# Minibinder mutations against a Fusarium DUF2293 domain-containing protein

The target was a DUF2293 domain-containing protein from Fusarium.

Target sequence: MGKTPRLRKAVCVPSKDSIPAGYGRLEQGNAYLTLNCRRQATEQKKPYYQWQENGRQVMAFPNDILKPVKKAESSSRARRRRAVQQSDRKLRDEFLAAMQERYPGMPRRERLALAKIQMEKGQNRIARSRTMPMEQRVVVAVKAHAWHVQKNGGDKTQKNLRAWRGAEKDG

Starting minibinder: NKLSPEEKKKIEKLVKTPDMKEFFKQFGLKYDPEKIISFLKKNVKKATPSAIWNLLLEEVDKKQ

Computed backbone of the complex, before any changes:
């Protein structure tokens, strides 16, 4: 949306004791809240205040400005969070479907456990790759899993991969 | 010789991604970007992500 109008200057006061009734405080740290509260106060021709607490700037705005601005920010965060959750569910379903297609003989509980591990955030797991096609992600994940199983005393990698691919899927 | 400067740059960029680190971690291999870049520049025919990942998967298969 258009250009920011010139903003009113805050009234500097010595402490919170100088703040009128009907004002709420806004602490430093969220530029969206600060900017939009200043815009609303300017548009409505209402004063707003600032002072220092422990070397940090604190502001106060009328509650009828502060409350709606906070609500708008919270709603936007909630919408973004829901979109991420939906995207994650879609990715997980695609990964599981591709794994089942290529490795139909893999037990369901093992497949689900591997997908859970590979979908973990903050670990740069292969299922979330931005550079691999889905089929390659599945191959990497399953081969690495088979190798881990062998290293921990389980069946050999090739035996598991053969069984999971369903090389004997005649019926 | 077969790769353009743009293709060589694509290889370098892909090798430096978190995906590449994770690939090597998944197989318990040391992540050495300079060695990986050198290997890919010598051996890959096209600098597409699909071709690069397939070549790396083939190298992992040799360790089985």
């Amino acid at each position: 949306m258009g250009k920011t109008p010139r903003l009113r200057k805050a009234v500097c006061v010595p402490s919170k004791d100088s703040i009128p009734a009907g004002y709420g405080r806004l602490e430093q740290g969220n530029a969206y809240l600060t900017l939009n509260c200043r815009r609303q106060a300017t548009e409505q021709k209402k004063p707003y205040y600032q002072w220092q607490e422990n070397g940090r700037q604190v502001m106060a705005f009328p509650n009828d400005i502060l409350k709606p601005v906070k609500k708008a920010e919270s709603s936007s965060r909630a919408r973004r969070r829901r979109a991420v959750q939906q995207s994650d569910r879609k990715l997980r379903d695609e990964f599981l479907a591709a794994m089942q297609e290529r490795y139909p003989g893999m037990p369901r509980r093992e497949r689900l456990a591997l997908a859970k591990i590979q979908m973990e955030k903050g670990q740069n797991r292969i299922a979330r790759s931005r550079t691999m096609p889905m089929e390659q992600r599945v191959v990497v994940a399953v081969k690495a899993h088979a190798w881990h199983v062998q290293k921990n005393g389980g069946d050999k990698t090739q035996k598991n991969l053969r069984a999971w691919r369903g090389a004997e899927k005649d019926g | 010789n077969k790769l353009s400067p743009e293709e060589k740059k694509k290889i370098e960029k892909l090798v430096k991604t978190p995906d590449m680190k994770e690939f090597f971690k998944q197989f318990g291999l040391k992540y050495d970007p300079e060695k990986i870049i050198s290997f890919l520049k010598k051996n890959v025919k096209k600098a597409t992500p699909s071709a690069i990942w397939n070549l790396l998967l083939e190298e992992v298969d040799k360790k089985q």

All structures and binding effects described here were computed, and none of the designs was made or assayed.

## Trial 1: F23V+Q26W

Two positions in binder helix 2 were mutated: F23, which rested against target V140, and Q26, which lay against target I126 and A144. Predicted binding was reduced relative to the starting design, which remained the parent. The variant could not be placed reliably on the target. Valine may have left a gap, or tryptophan may have crowded its neighbours.

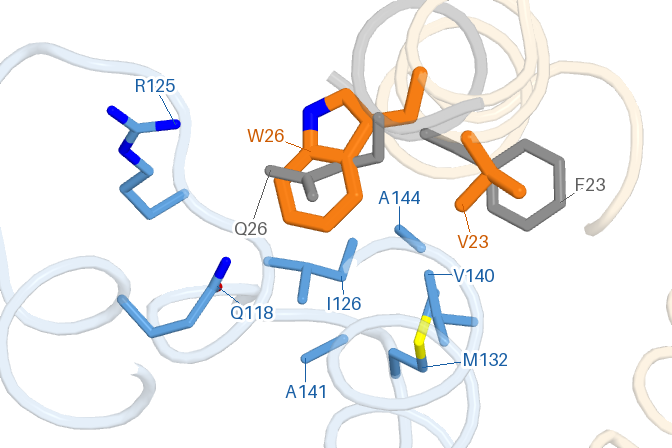
F23V+Q26W near target I126, V140 and A144, with old side chains in gray, new ones in orange and target residues in blue. The close-ups each come from a single predicted structure, whose polar contacts are dashed; the description keeps to bonds found in a majority of the models.

## Trial 2: L14N+F27D

Binder L14, in helix 1, contacted target T131, while F27, in helix 2, lay along target V140, K143, A144 and W147. The pair gave a large predicted loss and was discarded. No dependable binding mode emerged. Both mutations traded a hydrophobic side chain for a short polar one, and aspartate was probably costly to bury against a largely nonpolar surface.

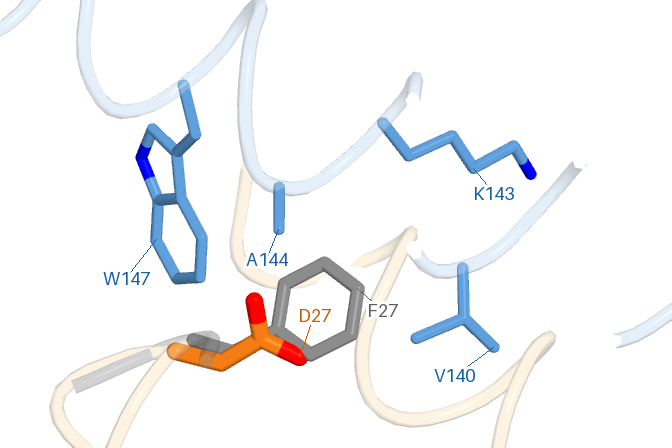
F27D beside target V140, K143, A144 and W147, with the variant superposed on the parent's pose.

## Trial 3: E22M

In helix 2, binder E22 sat against target loop residues N124 and I126. Methionine here improved predicted binding, and the variant became the parent. M22 kept both contacts and added target R125. A flexible, uncharged side chain probably suited I126 and the aliphatic parts of this loop better than a carboxylate did.

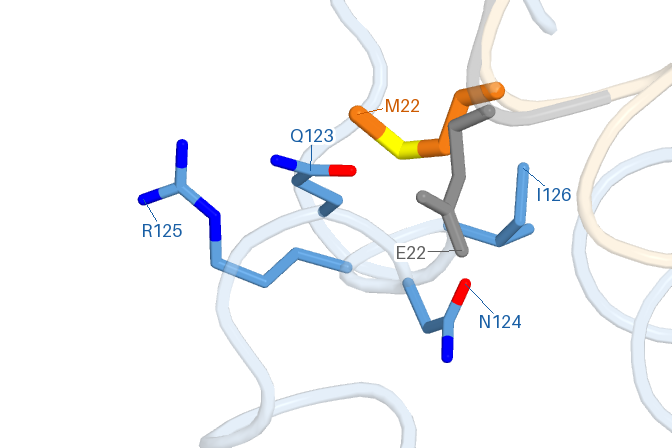
E22M beside target Q123, N124, R125 and I126.

## Trial 4: F23R+F27Y

Both interface phenylalanines of binder helix 2 were replaced, F23 at target V140 and F27 at target V140, K143, A144 and W147. By the model, the variant was far less likely to bind, and the parent was kept. Its placement on the target was uncertain. Bringing a charge and a hydroxyl to the same hydrophobic patch may have been unfavorable, but their effects could not be separated.

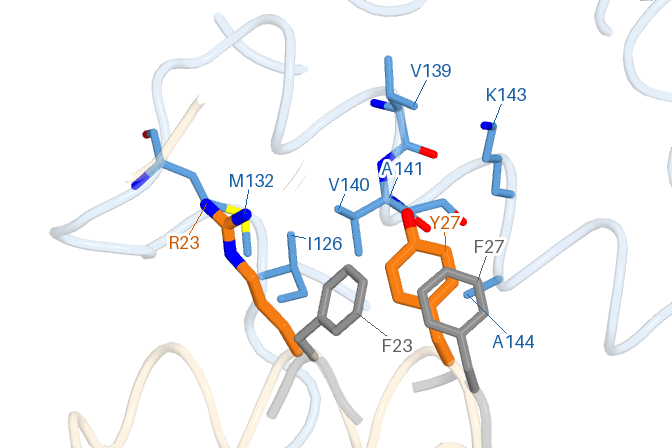
F23R+F27Y near target M132, V140, K143 and A144, with the variant overlaid on the parent's pose.

## Trial 5: Q26A+K63H

In the current parent, binder Q26 hydrogen-bonded to target Q118 and the backbone of N124, and binder K63, in helix 4, grazed target W147. Predicted binding was essentially unchanged, so neither mutation was kept. A26 only brushed target A144 and W147, and H63 had no persistent partner. Binder W53 gained a hydrogen bond to the target T131 backbone, while F27 lost its contact with W147. The Q26 hydrogen bonds thus appeared dispensable, or were compensated.

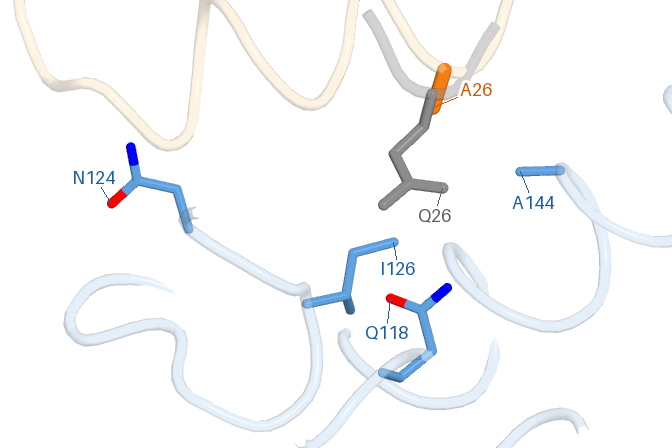
Q26A near target Q118, N124, I126 and A144.

## Trial 6: F27W+P49N

Binder F27 covered target V140, K143, A144 and W147, whereas P49, in helix 4, made marginal contact with target T131 and Q136. Together the mutations were predicted to impair binding severely, and they were dropped. The model found no convincing arrangement of the complex. The indole may have been too large for the phenyl ring's site, although an effect of P49N could not be excluded.

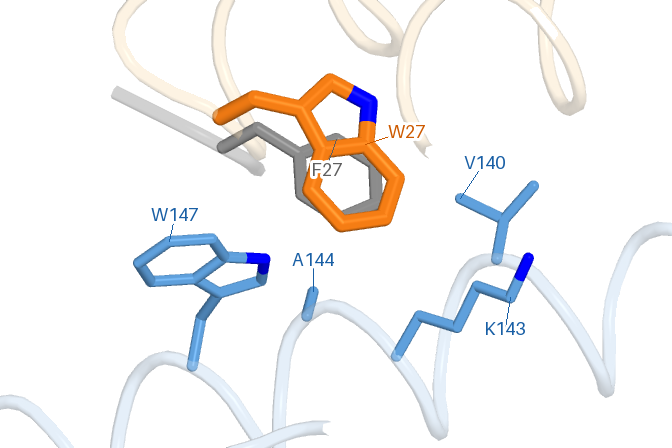
F27W beside target V140, K143, A144 and W147.

## Trial 7: M22F+F23Y

Binder M22 spanned target N124, R125 and I126, and the adjacent F23 met target V140. The variant was a much poorer predicted binder and did not replace the parent. F22 retained N124 and R125 but lost I126, while Y23 stayed against V140. These modest contact changes did not fully explain the outcome. A rigid ring may have fitted the loop less well, or the tyrosine hydroxyl may have been buried without a partner.

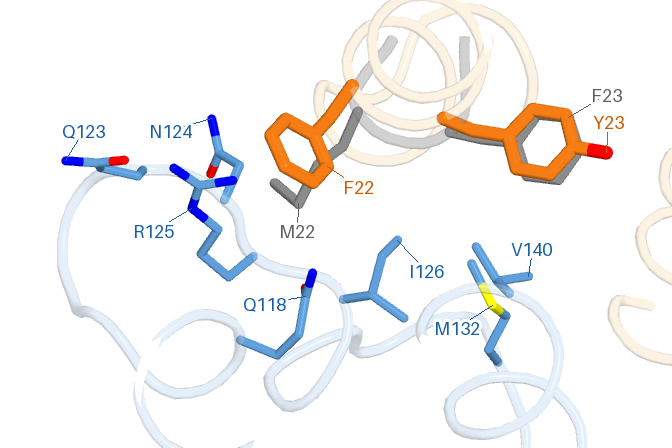
M22F+F23Y near target N124, R125, I126 and V140.

## Trial 8: F23K+P49V

This trial mutated binder F23, which contacted target V140, and P49, which lay just within reach of target T131 and Q136. Predicted binding fell sharply, leaving the parent in place. No reliable complex was obtained. Lysine would have placed a charge against a hydrophobic residue, and the losses with valine, arginine and tyrosine also suggested a preference for phenylalanine at position 23. Each, however, had been accompanied by a second mutation.

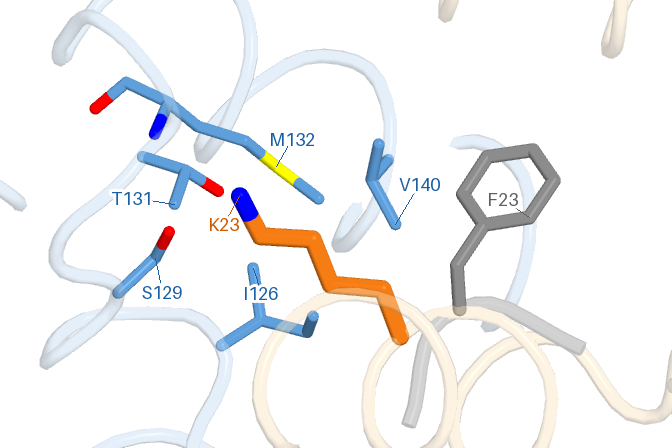
F23K near target I126, M132 and V140, with the variant superposed on the parent's pose.

## Trial 9: F27N

Binder F27, the ring against target V140, K143, A144 and W147, was mutated alone. The result was a large predicted loss, and F27 was retained. The model could not settle on a position for the variant. This single mutation showed that the prediction depended on position 27, probably because a small amide could not replace the ring's nonpolar surface.

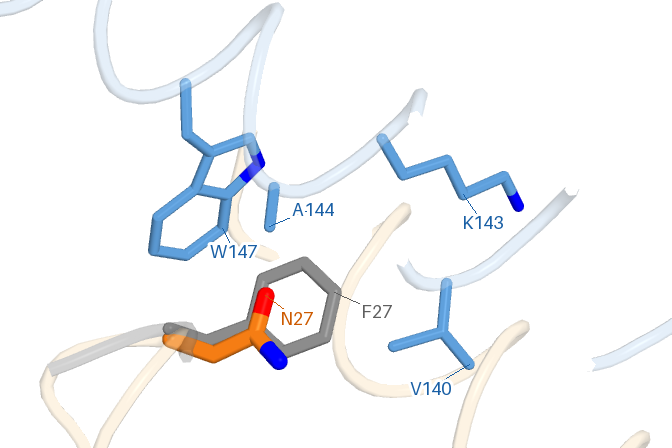
F27N beside target V140, K143, A144 and W147, with the variant overlaid on the parent's pose.

## Trial 10: K25R+W53Y

Binder K25, in helix 2, skimmed target N124, and W53, in helix 4, rested against target M132 and Q136. The double mutant was a better predicted binder and became the parent. R25 lay against target Q123 and hydrogen-bonded to its side chain and backbone. Y53 kept M132, exchanged the Q136 contact for T131 and hydrogen-bonded to that threonine, while binder L57 lost contact with target V139. Either residue, or both, may have helped by adding hydrogen bonds to the target's loop.

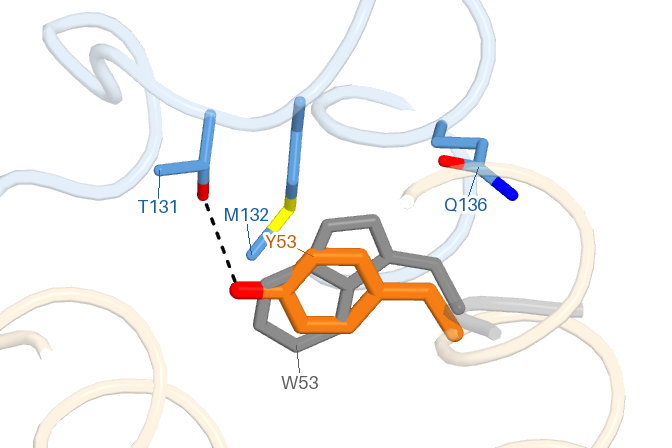
W53Y beside target T131, M132 and Q136.

## Trial 11: F27E+Q64F

In the new parent, binder F27 contacted target V140, K143 and A144, and the C-terminal Q64 contacted target W147 and T157. Predicted binding was greatly reduced, and both mutations were set aside. The modelled complex was too uncertain to assign contacts. Glutamate might have paired with K143, but losing the ring probably outweighed any such attraction. The contribution of Q64F remained unknown.

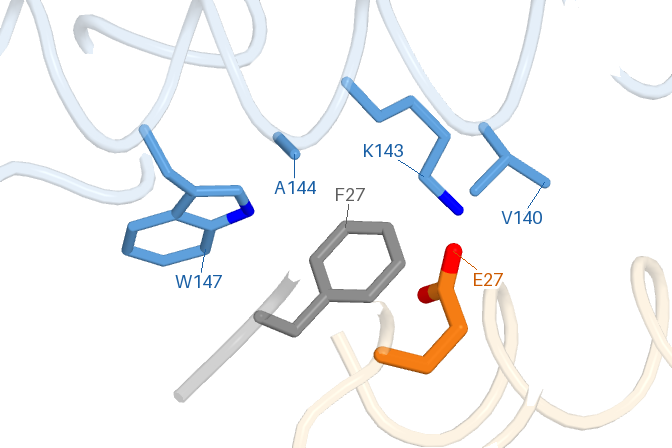
F27E beside target V140, K143, A144 and W147.

## Trial 12: K63Y

Binder K63, at the end of helix 4, had only a glancing contact with target W147. With tyrosine there, predicted binding stayed about the same, and the parent was retained. Y63 settled against W147, and binder L57 regained target V139. The added aromatic contact may have been too peripheral to matter.

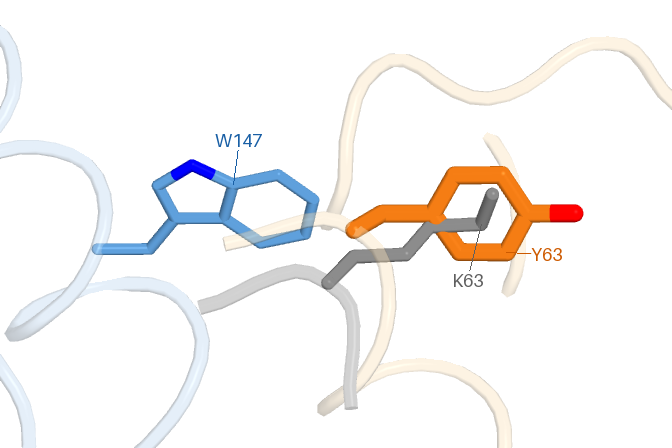
K63Y beside target W147.

## Trial 13: F27I+D61P

Binder F27 lay against target V140, K143 and A144, and D61, in helix 4, formed a salt bridge with the same K143. The model rated the variant much less likely to bind, and it was discarded. Its binding mode was unresolved. Isoleucine preserved hydrophobicity but not the flat ring, while proline removed the charge and may have distorted the helix. Either change could have accounted for the loss.

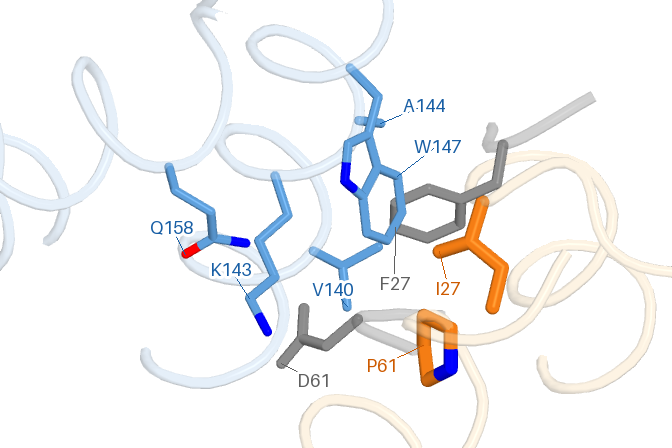
F27I+D61P near target V140, K143, A144 and W147.

## Trial 14: N54H+K63S

In helix 4, binder N54 hydrogen-bonded to target Q136, and K63 lightly touched target W147. There was no appreciable predicted gain or loss, so the parent stood. H54 made only faint contact with Q136, as did S63 with W147. Elsewhere, binder Q26 gained contact with target I126, and L57 with V139. The N54 hydrogen bond appeared not to be essential in this combination.

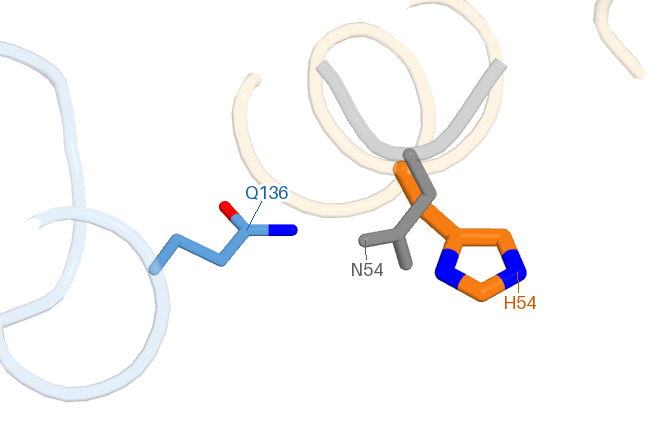
N54H beside target Q136.

## Trial 15: N54L

Binder N54, the hydrogen-bond partner of target Q136, was replaced by leucine alone. This was predicted to impair binding strongly, and asparagine was kept. L54 scarcely reached Q136, while binder Q26 and L57 again gained target I126 and V139, respectively. The contacts resembled those in trial 14 and so did not explain the different outcome. Possibly the site beside Q136 tolerated a polar histidine but not a purely hydrophobic side chain.

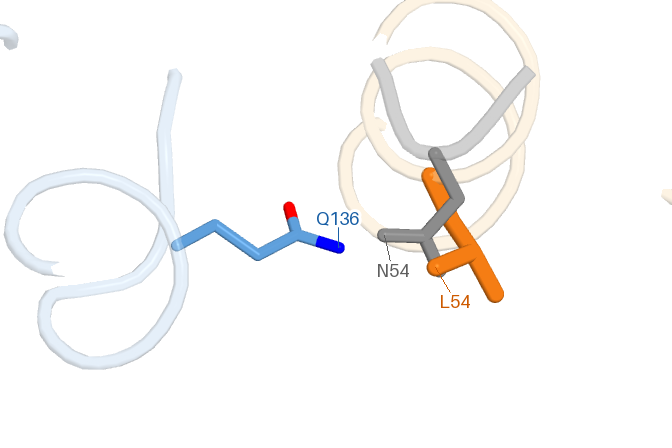
N54L beside target Q136.

## Trial 16: P49N+Q64I

Binder P49 made slight contact with target T131 and Q136, and the terminal Q64 rested on target W147 and T157. The pair produced a predicted gain and was carried forward as the parent. N49 hydrogen-bonded to the T131 backbone, I64 kept both contacts of the glutamine, and binder L57 recovered target V139. The new hydrogen bond, a more hydrophobic partner for W147, or both may have been responsible. Since P49N was tolerated here, F27W was the likelier cause of the loss in trial 6.

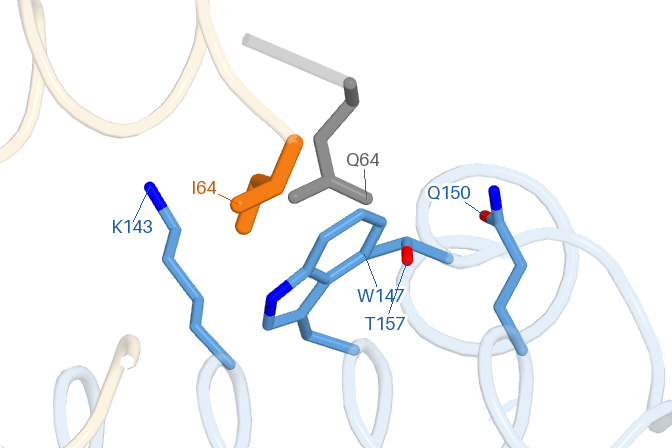
Q64I near target K143, W147, Q150 and T157.

## Trial 17: L14R+F27Y

Binder L14 contacted target T131, and F27 contacted target V140, K143 and A144. A large predicted loss followed, and the parent was unchanged. The variant had no well-defined position on the target. As in trial 4, the site may not have accommodated a hydroxyl on the ring at position 27, but the charge introduced by L14R could also have contributed.

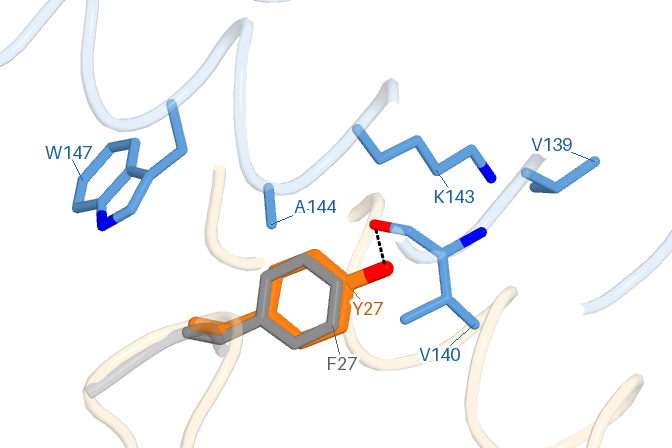
F27Y beside target V139, V140, K143, A144 and W147.

## Trial 18: L14Q+N54K

Binder L14 lay against target T131, and N54 hydrogen-bonded to target Q136. Predicted binding dropped markedly, and neither mutation was adopted. Q14 kept the T131 contact and added a hydrogen bond to it, whereas K54 only grazed Q136. A long, charged side chain may have suited position 54 poorly, or the new bond may not have repaid the loss of leucine's hydrophobic surface.

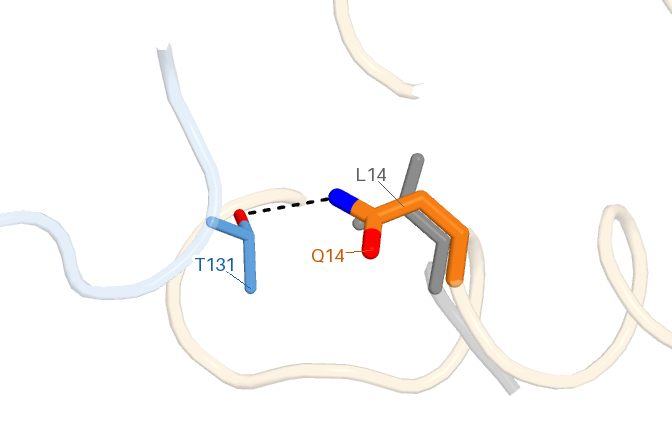
L14Q beside target T131.

## Final design

The best design came from trial 16 and carried E22M+K25R+P49N+W53Y+Q64I. It was a far better predicted binder than the starting design, and its interface was modelled with confidence.

Final sequence: NKLSPEEKKKIEKLVKTPDMKMFFRQFGLKYDPEKIISFLKKNVKKATNSAIYNLLLEEVDKKI

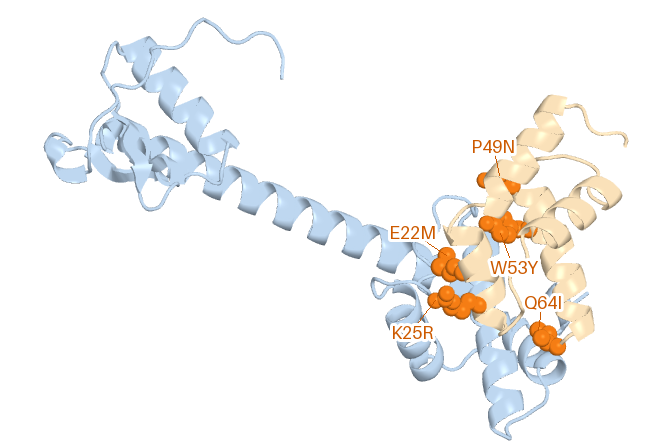
The final complex, with the target in pale blue, the binder in pale orange and side chains that differ from the start as orange spheres.

## What the predictions favor at this target

The predictions favored a hydrophobic centre, with binder F23 against target M132 and V140, F27 against V140, K143 and A144, and L57 against V139 and V140. Every variant lacking either phenylalanine was a poorer predicted binder, even with another aromatic residue, although only F27N was examined alone.

Along the target loop, the model preferred flexible, nonpolar M22 at N124, R125 and I126. Hydrogen-bonding side chains surrounded it: binder R25 near target Q123, D19 at S129, R130 and T131, and N49 and Y53 at T131. Of these, D19 was never varied, and the others arrived in pairs of mutations, as did hydrophobic I64 at target W147 and T157. Binder L14 at target T131 and the D61 salt bridge to target K143 were best left intact, though the evidence also came from double mutants.

Opposite target Q136, the predictions favored a neutral polar residue at binder position 54. Position 63 was permissive, and position 26 tolerated alanine. The changes to avoid were replacement of F23 or F27, leucine at position 54 and, less certainly, lysine at 54, a polar residue at 14 or proline at 61.